# A helical minibinder against a Bacillota protoporphyrinogen oxidase

The surface this binder covers combines a helical face, rich in hydrophobic side chains, with a group of neighboring loops that offer aromatic rings, backbone polar groups and charges. It belongs to the menaquinone-dependent protoporphyrinogen oxidase of Bacillota, an enzyme of heme synthesis. The binder has 66 residues, arranged as two helices joined by a loop. Every structure and binding outcome described here is computed, not measured.

Target sequence: MRTLIIYSSKYGFTEECADYLKEGIKCEVAIKDIRLNKQIDLTGYDWIIMGSSVYVGKISKKMKAFAERNIDKLLKRNIALFVCCTTPNDVDKYLSEGFSTKIYEASKYNANFGGKLQRDKLNFFERKITDMISKKEMKPQEILYKNMDSLIEFINLNENGDDKKRDE

Starting binder: HHLSPGEQEEEEAGERAENRRMIAELRMYKGQLEAMLENGELQDPQDQETAYILIDLAMWLMKELQ

Computed backbone of the complex, before any changes:
Amino acid sequence: MRTLIIYSSKYGFTEECADYLKEGIKCEVAIKDIRLNKQIDLTGYDWIIMGSSVYVGKISKKMKAFAERNIDKLLKRNIALFVCCTTPNDVDKYLSEGFSTKIYEASKYNANFGGKLQRDKLNFFERKITDMISKKEMKPQEILYKNMDSLIEFINLNENGDDKKRDE
Amino acid sequence: HHLSPGEQEEEEAGERAENRRMIAELRMYKGQLEAMLENGELQDPQDQETAYILIDLAMWLMKELQ
Repeated sequence: MRTLIIYSSKYGFTEECADYLKEGIKCEVAIKDIRLNKQIDLTGYDWIIMGSSVYVGKISKKMKAFAERNIDKLLKRNIALFVCCTTPNDVDKYLSEGFSTKIYEASKYNANFGGKLQRDKLNFFERKITDMISKKEMKPQEILYKNMDSLIEFINLNENGDDKKRDE
Repeated sequence: HHLSPGEQEEEEAGERAENRRMIAELRMYKGQLEAMLENGELQDPQDQETAYILIDLAMWLMKELQ
């Protein structure tokens, strides 16, 4: 069994998530950045994990275009989807609006991995906005390692779902 | 014991006024962050990512305050 992780990350966090998933998944894992790979060959992969940051309420346009161009090939494989989003919005909303209905409905696992705040120039804005959020008892979705671990476990349990040969 | 109807109404009106002020501030912060991204003031990719996250958080909070 082989897993392919396809991600779109302009700024780094979604790439960190992909690396974390690779370290936990037991089977062979390849990682491809959609921004750097105009052509991605899906041949020989049993699982396709597609992930994108959510900015201004939308996933990456390049990820959406890739999914649409390759829909028939993707639907022949096991699909998992994730977003990296700091708001506690419904993961399903971003995934259904960002991917085709067929891919979203075919996905076997959907997850949000949160976000990572790193700043020096932005300390004023972060302090002001997060203070207001805390005053209203709301909580940003920071790095969600538990959700990454849950996807890893799901993939590992499902790599042998049909006819895995233990003697290998 | 319990707040009178007039005291409840005054407290709720104060909260609505505070929410309107917070929304105005959040719109201003969002606009400033967007300008920083557009004008190239943020060169480090991590700063750019943080700015987008803060914009999303501002939009989220504004929605909840409405």

The binder's first helix lies along target Phe125 and Met132. Its second runs from target Tyr11 and Tyr55, past Thr86, to Met138. Each design is built on the current lead and compared with it, beginning with the starting binder.

## The helical face and its rim

The first design changes binder Glu64 to Phe, and predicted binding is essentially unchanged. Near the end of the second helix, the glutamate rests against target Met138, and the ring reaches both Met138 and Lys136. Extra hydrophobic surface at this rim seems to add little, and the edit is dropped.

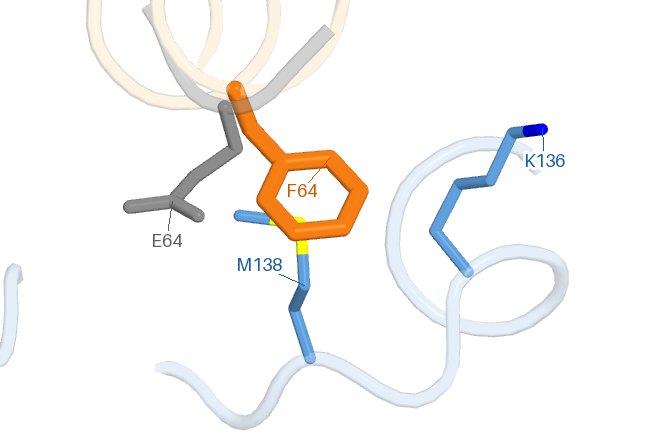
Binder Glu64 to Phe beside target Lys136 and Met138, with the old side chain in gray, the new one in orange and target residues in blue. Dashes in these pictures mark polar contacts in a single prediction; some don't hold up in repeat predictions, and the text doesn't count them.

With binder Glu18 to Asn, in the first helix, the design is about as likely to bind, by the model. The glutamate's salt bridge to target Lys135 disappears, while binder Asp47 picks up one with target Arg119. Either the original bridge is worth little or the changes offset each other. Glu18 stays.

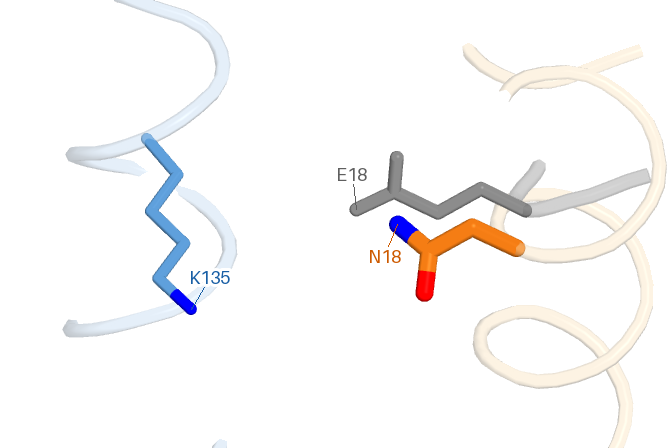
Binder Glu18 to Asn, shown with target Lys135.

Changing binder Ala58 to Gly also leaves expected binding about where it was. Both residues only graze target Ile129 from the second helix, so the methyl group probably contributes little to the interface. The current lead keeps its alanine.

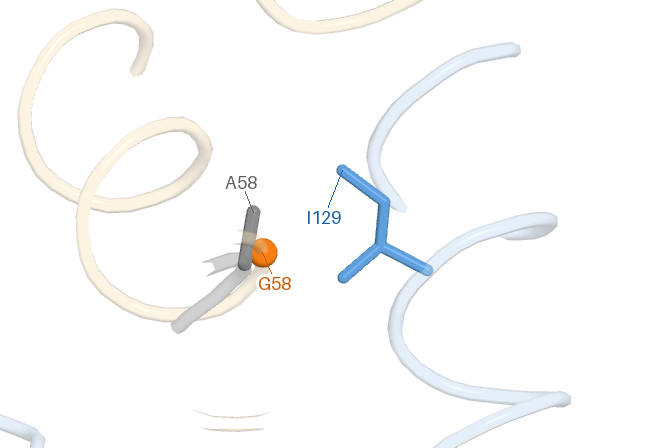
Binder Ala58 to Gly near target Ile129.

Binder Tyr29 to Met is predicted to diminish binding. From the first helix, the tyrosine spreads across target Phe124, Phe125, Lys128 and Ile129. With methionine the binder cannot be placed reliably, so there are no new contacts to compare. A narrow, flexible chain is presumably a poor substitute for a broad ring on this aromatic patch, and Tyr29 is retained.

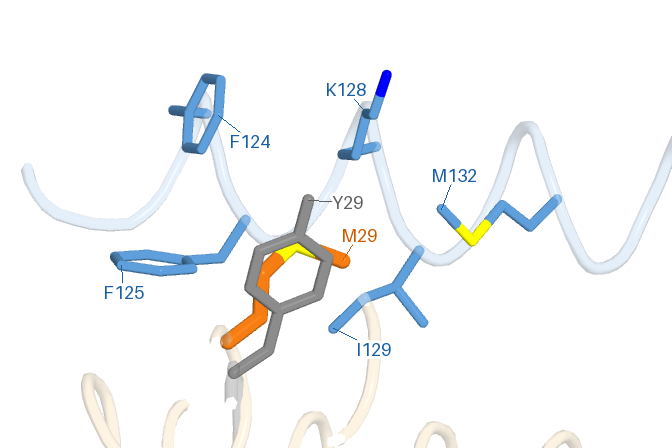
Binder Tyr29 to Met, with target Phe124, Phe125, Lys128, Ile129 and Met132.

## The loops around target Thr86

The design carrying binder Ile53 to Gln is expected to be a much stronger binder. In the middle of the second helix, isoleucine makes only nonpolar contact with target Thr86 and Leu117. Glutamine still lies against Thr86, but also hydrogen bonds to its side chain and to the backbone of target Val54 and Thr86. The likely gain is that these polar groups now have a partner.

Elsewhere, binder Asp44 and Asp47 form salt bridges with target Arg119, while some contacts lapse, including that of binder Tyr29 with target Ile129. This design becomes the current lead.

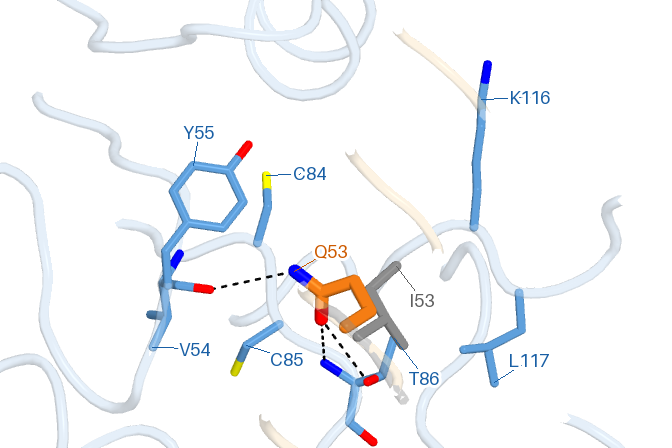
Binder Ile53 to Gln among target Val54, Tyr55, Thr86 and Leu117.

Making two edits together, binder Gln32 to Met and Gln53 to Met, leaves the design far less likely to bind, by the model. Position 32, in the first helix, touches target Phe125 with either side chain. Met53 reaches target Thr86 and Gly115 but makes none of glutamine's hydrogen bonds, and binder Glu49 loses its hold on target Tyr55. Lost polarity at 53 is a plausible cause, though the edits are not separated. Neither is kept.

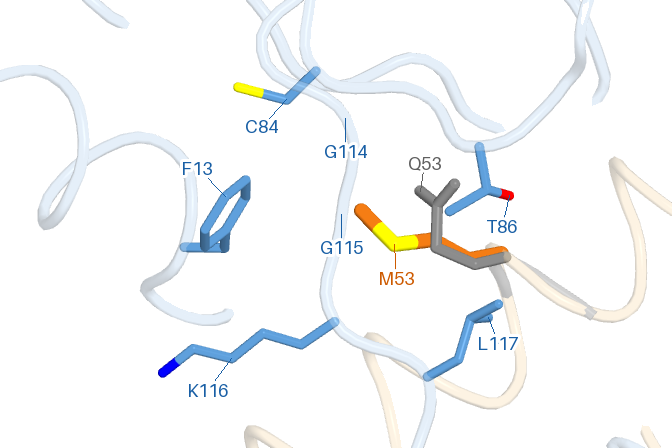
Binder Gln53 to Met, with target Phe13, Thr86, Gly115 and Leu117.

Another pair, binder Gln53 to Ser and Leu57 to Val, is predicted to diminish binding sharply. No dependable placement emerges for this design. Serine may be too short to reach glutamine's partners, and valine may underfill the space that leucine occupies among target Thr86, Thr87, Leu117, Ile133 and Pro140. Either edit or both could be responsible, and the current lead stands.

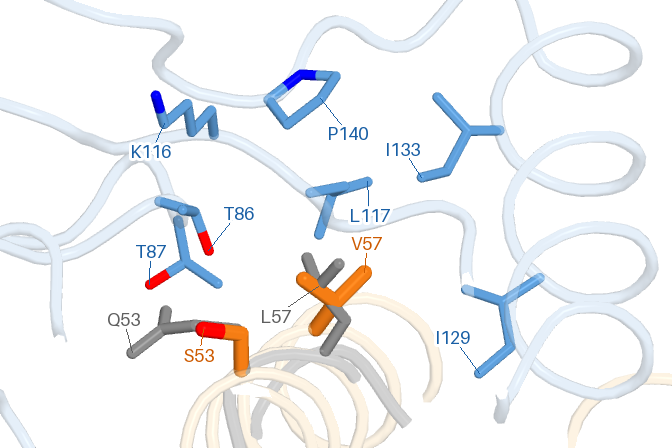
Binder Gln53 to Ser and Leu57 to Val, with target Thr86, Thr87, Leu117, Ile133 and Pro140.

## The periphery of the interface

Binder Glu64 to Lys gives what is expected to be a much weaker binder. In the current lead Glu64 has no persistent contact with the target, and lysine finds none either. Binder Trp60 loses touch with target Ile133 and binder Leu54 gains target Leu122, but these shifts hardly explain the drop. Since neutral phenylalanine is tolerated in the starting binder, added positive charge may be the trouble. The edit is set aside.

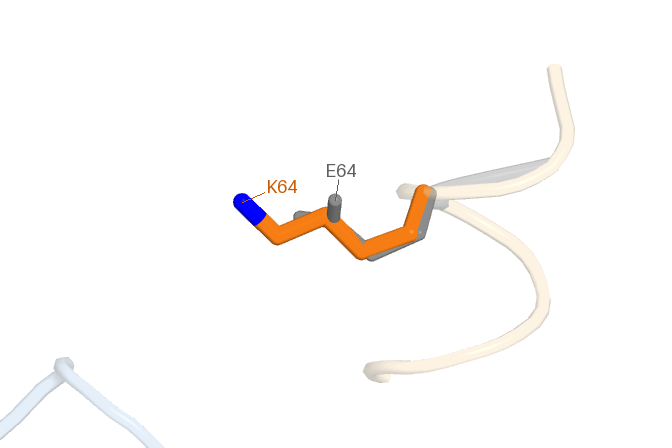
Binder Glu64 to Lys, with no target residue close enough to draw.

The opposite reversal next door, binder Lys63 to Glu, is also predicted to diminish binding greatly. Lys63 sits near target Lys93, so a glutamate might seem a way to turn repulsion into attraction. Yet the binder no longer settles into a trustworthy position. The contacts do not explain this, and Lys63 remains.

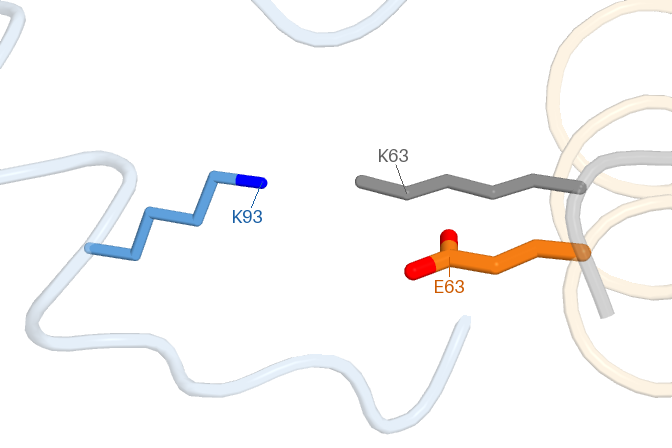
Binder Lys63 to Glu near target Lys93.

With binder Asp44 to Gln, the design is much less likely to bind, by the model. Asp44 sits in the loop between the helices and forms a salt bridge with target Arg119. Glutamine cannot supply the charge, and the binder's placement becomes uncertain. This suggests that the bridge helps anchor the loop, and the aspartate is kept.

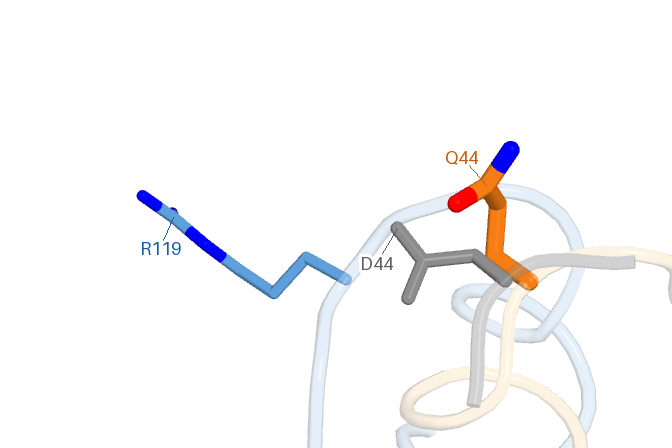
Binder Asp44 to Gln beside target Arg119.

Binder Ala17 to Glu is predicted to boost binding. Neither residue makes lasting contact with the target from this spot in the first helix, so the contacts offer no explanation. Extra negative charge near a lysine-rich surface could help, as could an effect on the helix itself, but both are conjecture. The design becomes the current lead, carrying Glu17 and Gln53.

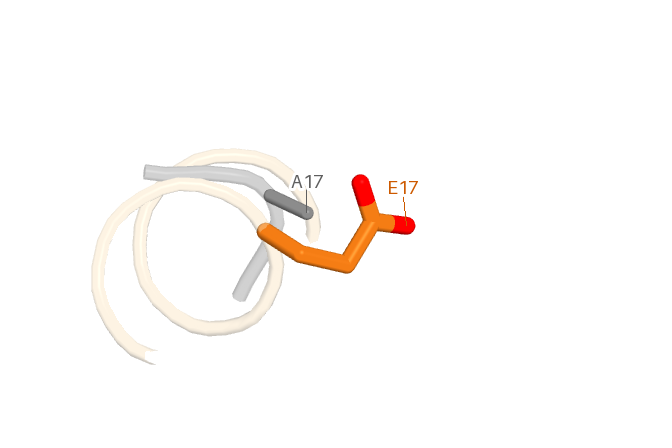
Binder Ala17 to Glu, with no target residue near enough to show.

Changing binder Gly6 to Ala makes no appreciable difference to predicted binding. Alanine generally suits a helix better than glycine, but here at the start of the first helix neither engages the target. The edit is not carried forward.

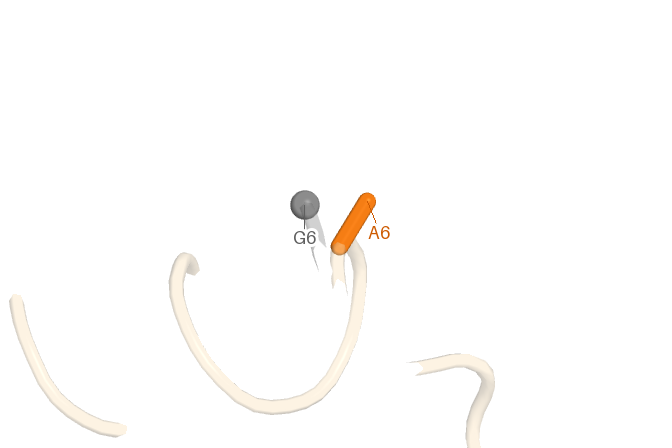
Binder Gly6 to Ala, with no target residue within drawing range.

## The middle of the second helix

Combining binder Thr50 to Ala with Asp56 to Val is expected to make a far weaker binder. Thr50 hydrogen bonds to the backbone of target Lys116 and nestles against that residue, Leu117, Arg119 and Leu122; alanine keeps only the contacts with Leu117 and Arg119. Binder Asp56 lies against target Tyr55 and hydrogen bonds to the backbone of target Val56, whereas valine merely brushes target Thr86 and Thr87.

Each edit removes a polar link to a target loop, and binder Glu49 also lets go of target Tyr55. The cost cannot be divided between the two edits, and both are discarded.

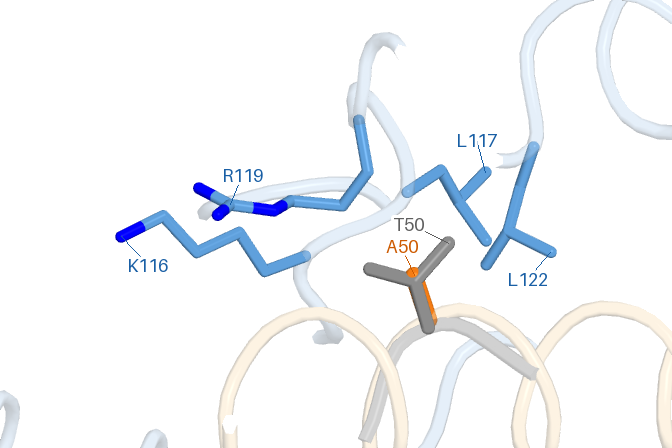
Binder Thr50 to Ala, with target Lys116, Leu117, Arg119 and Leu122.

The reversion of binder Gln53 to Ile is predicted to diminish binding substantially. Isoleucine resumes its nonpolar contact with target Thr86 and Leu117, giving up the hydrogen bonds to Thr86, and binder Thr50 loses its bond to the backbone of target Lys116. The first helix gains contact with target Ile129 and Lys136, apparently without compensating. This single edit strengthens the case for a polar group at 53, and glutamine stays.

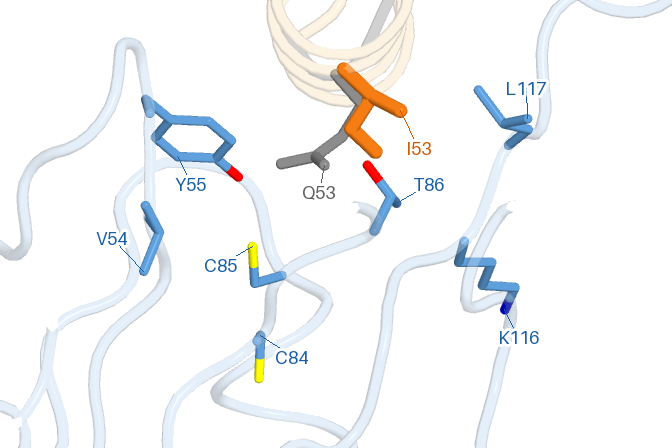
Binder Gln53 to Ile among target Val54, Tyr55, Thr86 and Leu117.

A design with binder Met28 to Glu and Gln53 to His is more likely to bind, by the model. Position 28, in the first helix, stays clear of the target with either residue. Histidine fits against target Tyr55 and Thr86 without glutamine's hydrogen bonds, so those particular bonds appear dispensable. Binder Glu49 and Asp56 gain hydrogen bonds to the backbone of target Phe13 and Gly57, respectively, while binder Glu41 loses its backbone bond to target Lys121.

A ring that is both flat and polar may suit this site, or the added charge at 28 may help; neither edit is tested alone. Both join Glu17 in the current lead.

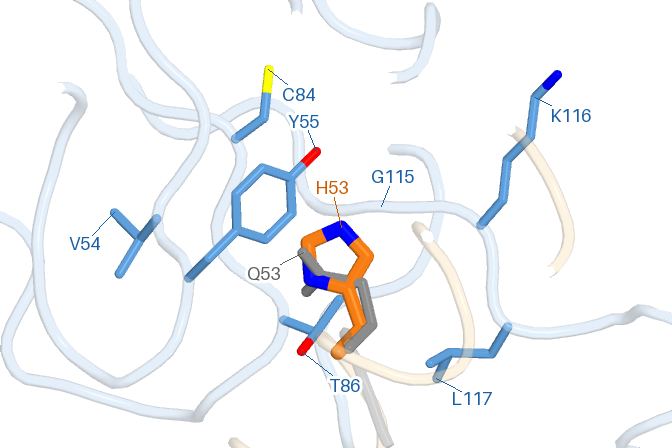
Binder Gln53 to His, with target Val54, Tyr55, Thr86 and Leu117.

## Around target Arg119 and Tyr11

Binder Asp47 to Tyr yields what is expected to be a much weaker binder. Early in the second helix, the aspartate pairs with target Arg119. Tyrosine instead lies along target Gln118, Asp120 and Lys121 and hydrogen bonds to Asp120, and the bridge from binder Asp44 to target Arg119 is lost too. Broader contact seems unable to replace the charge pairing, so Asp47 stays.

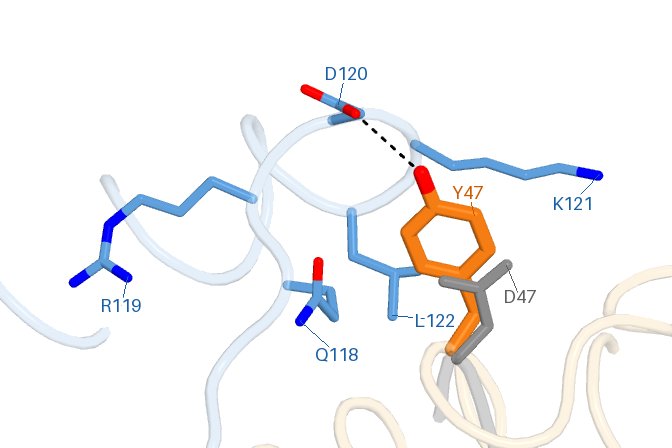
Binder Asp47 to Tyr beside target Gln118, Arg119, Asp120 and Lys121.

Changing binder Asp44 to Met makes the design far less likely to bind, by the model. Methionine forms no stable contact in place of the salt bridge, and binder Gln46 and Asp47 also disengage from target Arg119. Together with the glutamine result, this suggests that Asp44 holds a small polar network around the arginine. The current lead is unchanged.

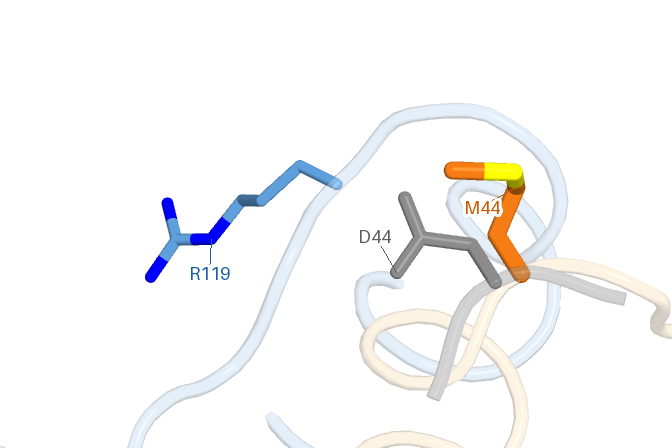
Binder Asp44 to Met, shown with target Arg119.

With binder Glu49 to Asp, predicted binding holds roughly level. From the second helix, glutamate touches target Tyr11, Phe13 and Tyr55 and hydrogen bonds to Tyr55 and the Phe13 backbone. The shorter aspartate keeps only the Tyr11 contact and the bond to Tyr55, which appears to be enough. Glu49 is retained.

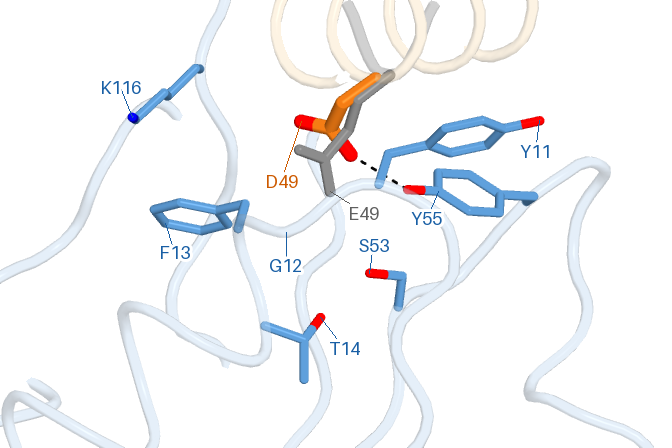
Binder Glu49 to Asp near target Tyr11, Phe13 and Tyr55.

Binder Glu49 to Tyr is predicted to diminish binding severely. The ring touches the same target aromatics and reaches target Lys116, bonding to its backbone, but the hydrogen bonds to Tyr55 and Phe13 are gone. Binder Thr50 loses its own bond to target Lys116, and binder Gln46 its bond to target Arg119. The site probably prefers a compact carboxylate that bonds to Tyr55 without disturbing its neighbors, and the edit is dropped.

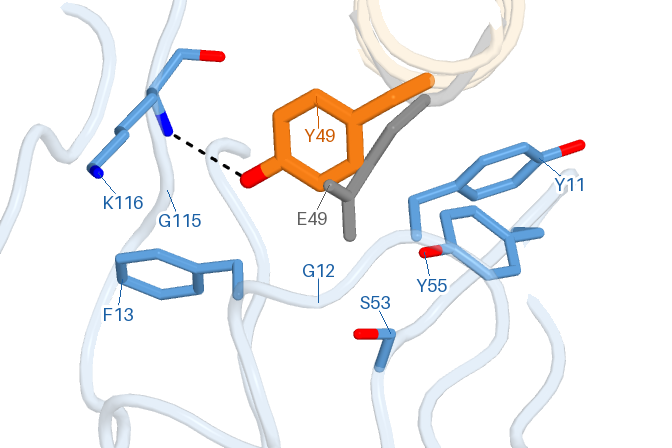
Binder Glu49 to Tyr, with target Tyr11, Phe13, Tyr55 and Lys116.

## What this target wants from a binder

The best design overall differs from the start by Ala17 to Glu, Met28 to Glu and Ile53 to His. It is expected to be a much stronger binder than the starting sequence, and its interface is predicted with confidence.

Final binder: HHLSPGEQEEEEAGEREENRRMIAELREYKGQLEAMLENGELQDPQDQETAYHLIDLAMWLMKELQ

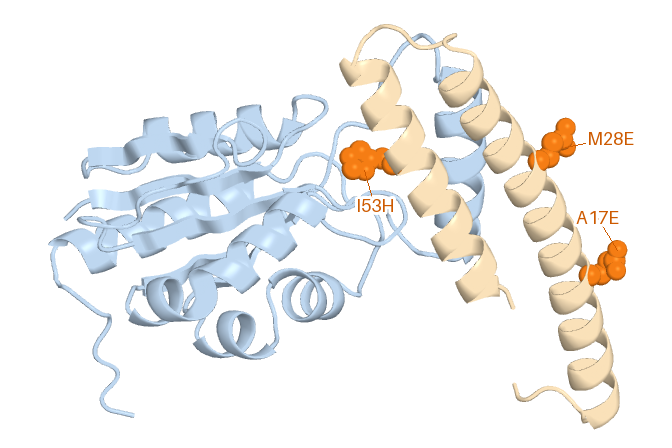
The final complex, with the target in pale blue, the binder in pale orange and the side chains that differ from the start as orange spheres.

On the target's helical face, the predictions favor broad hydrophobic coverage, with an aromatic ring at binder position 29 against target Phe124 and Phe125. Binder Leu26, Leu33, Met36, Leu54, Leu57, Trp60 and Leu61 supply much of the remaining nonpolar contact, although none is tested on its own.

At the target's loops, they favor polar side chains. Binder position 53 does best with glutamine, or with histidine alongside Glu28, facing target Thr86. Aspartates at binder positions 44 and 47 serve target Arg119, and either acidic residue at 49 serves target Tyr55. Binder Thr50 and Asp56, which bond to the target's backbone, are worth keeping on the evidence of their joint replacement.

The predictions argue against a nonpolar residue at binder position 53, shortening 53 and 57 together, uncharged replacements at 44 or 47, and tyrosine at 49. They also disfavor reversing the charge at 63 or 64, and favor glutamate at 17, for reasons the contacts do not reveal. Across these designs, touching more of the target counts for less in predicted binding than meeting its polar groups with suitable partners.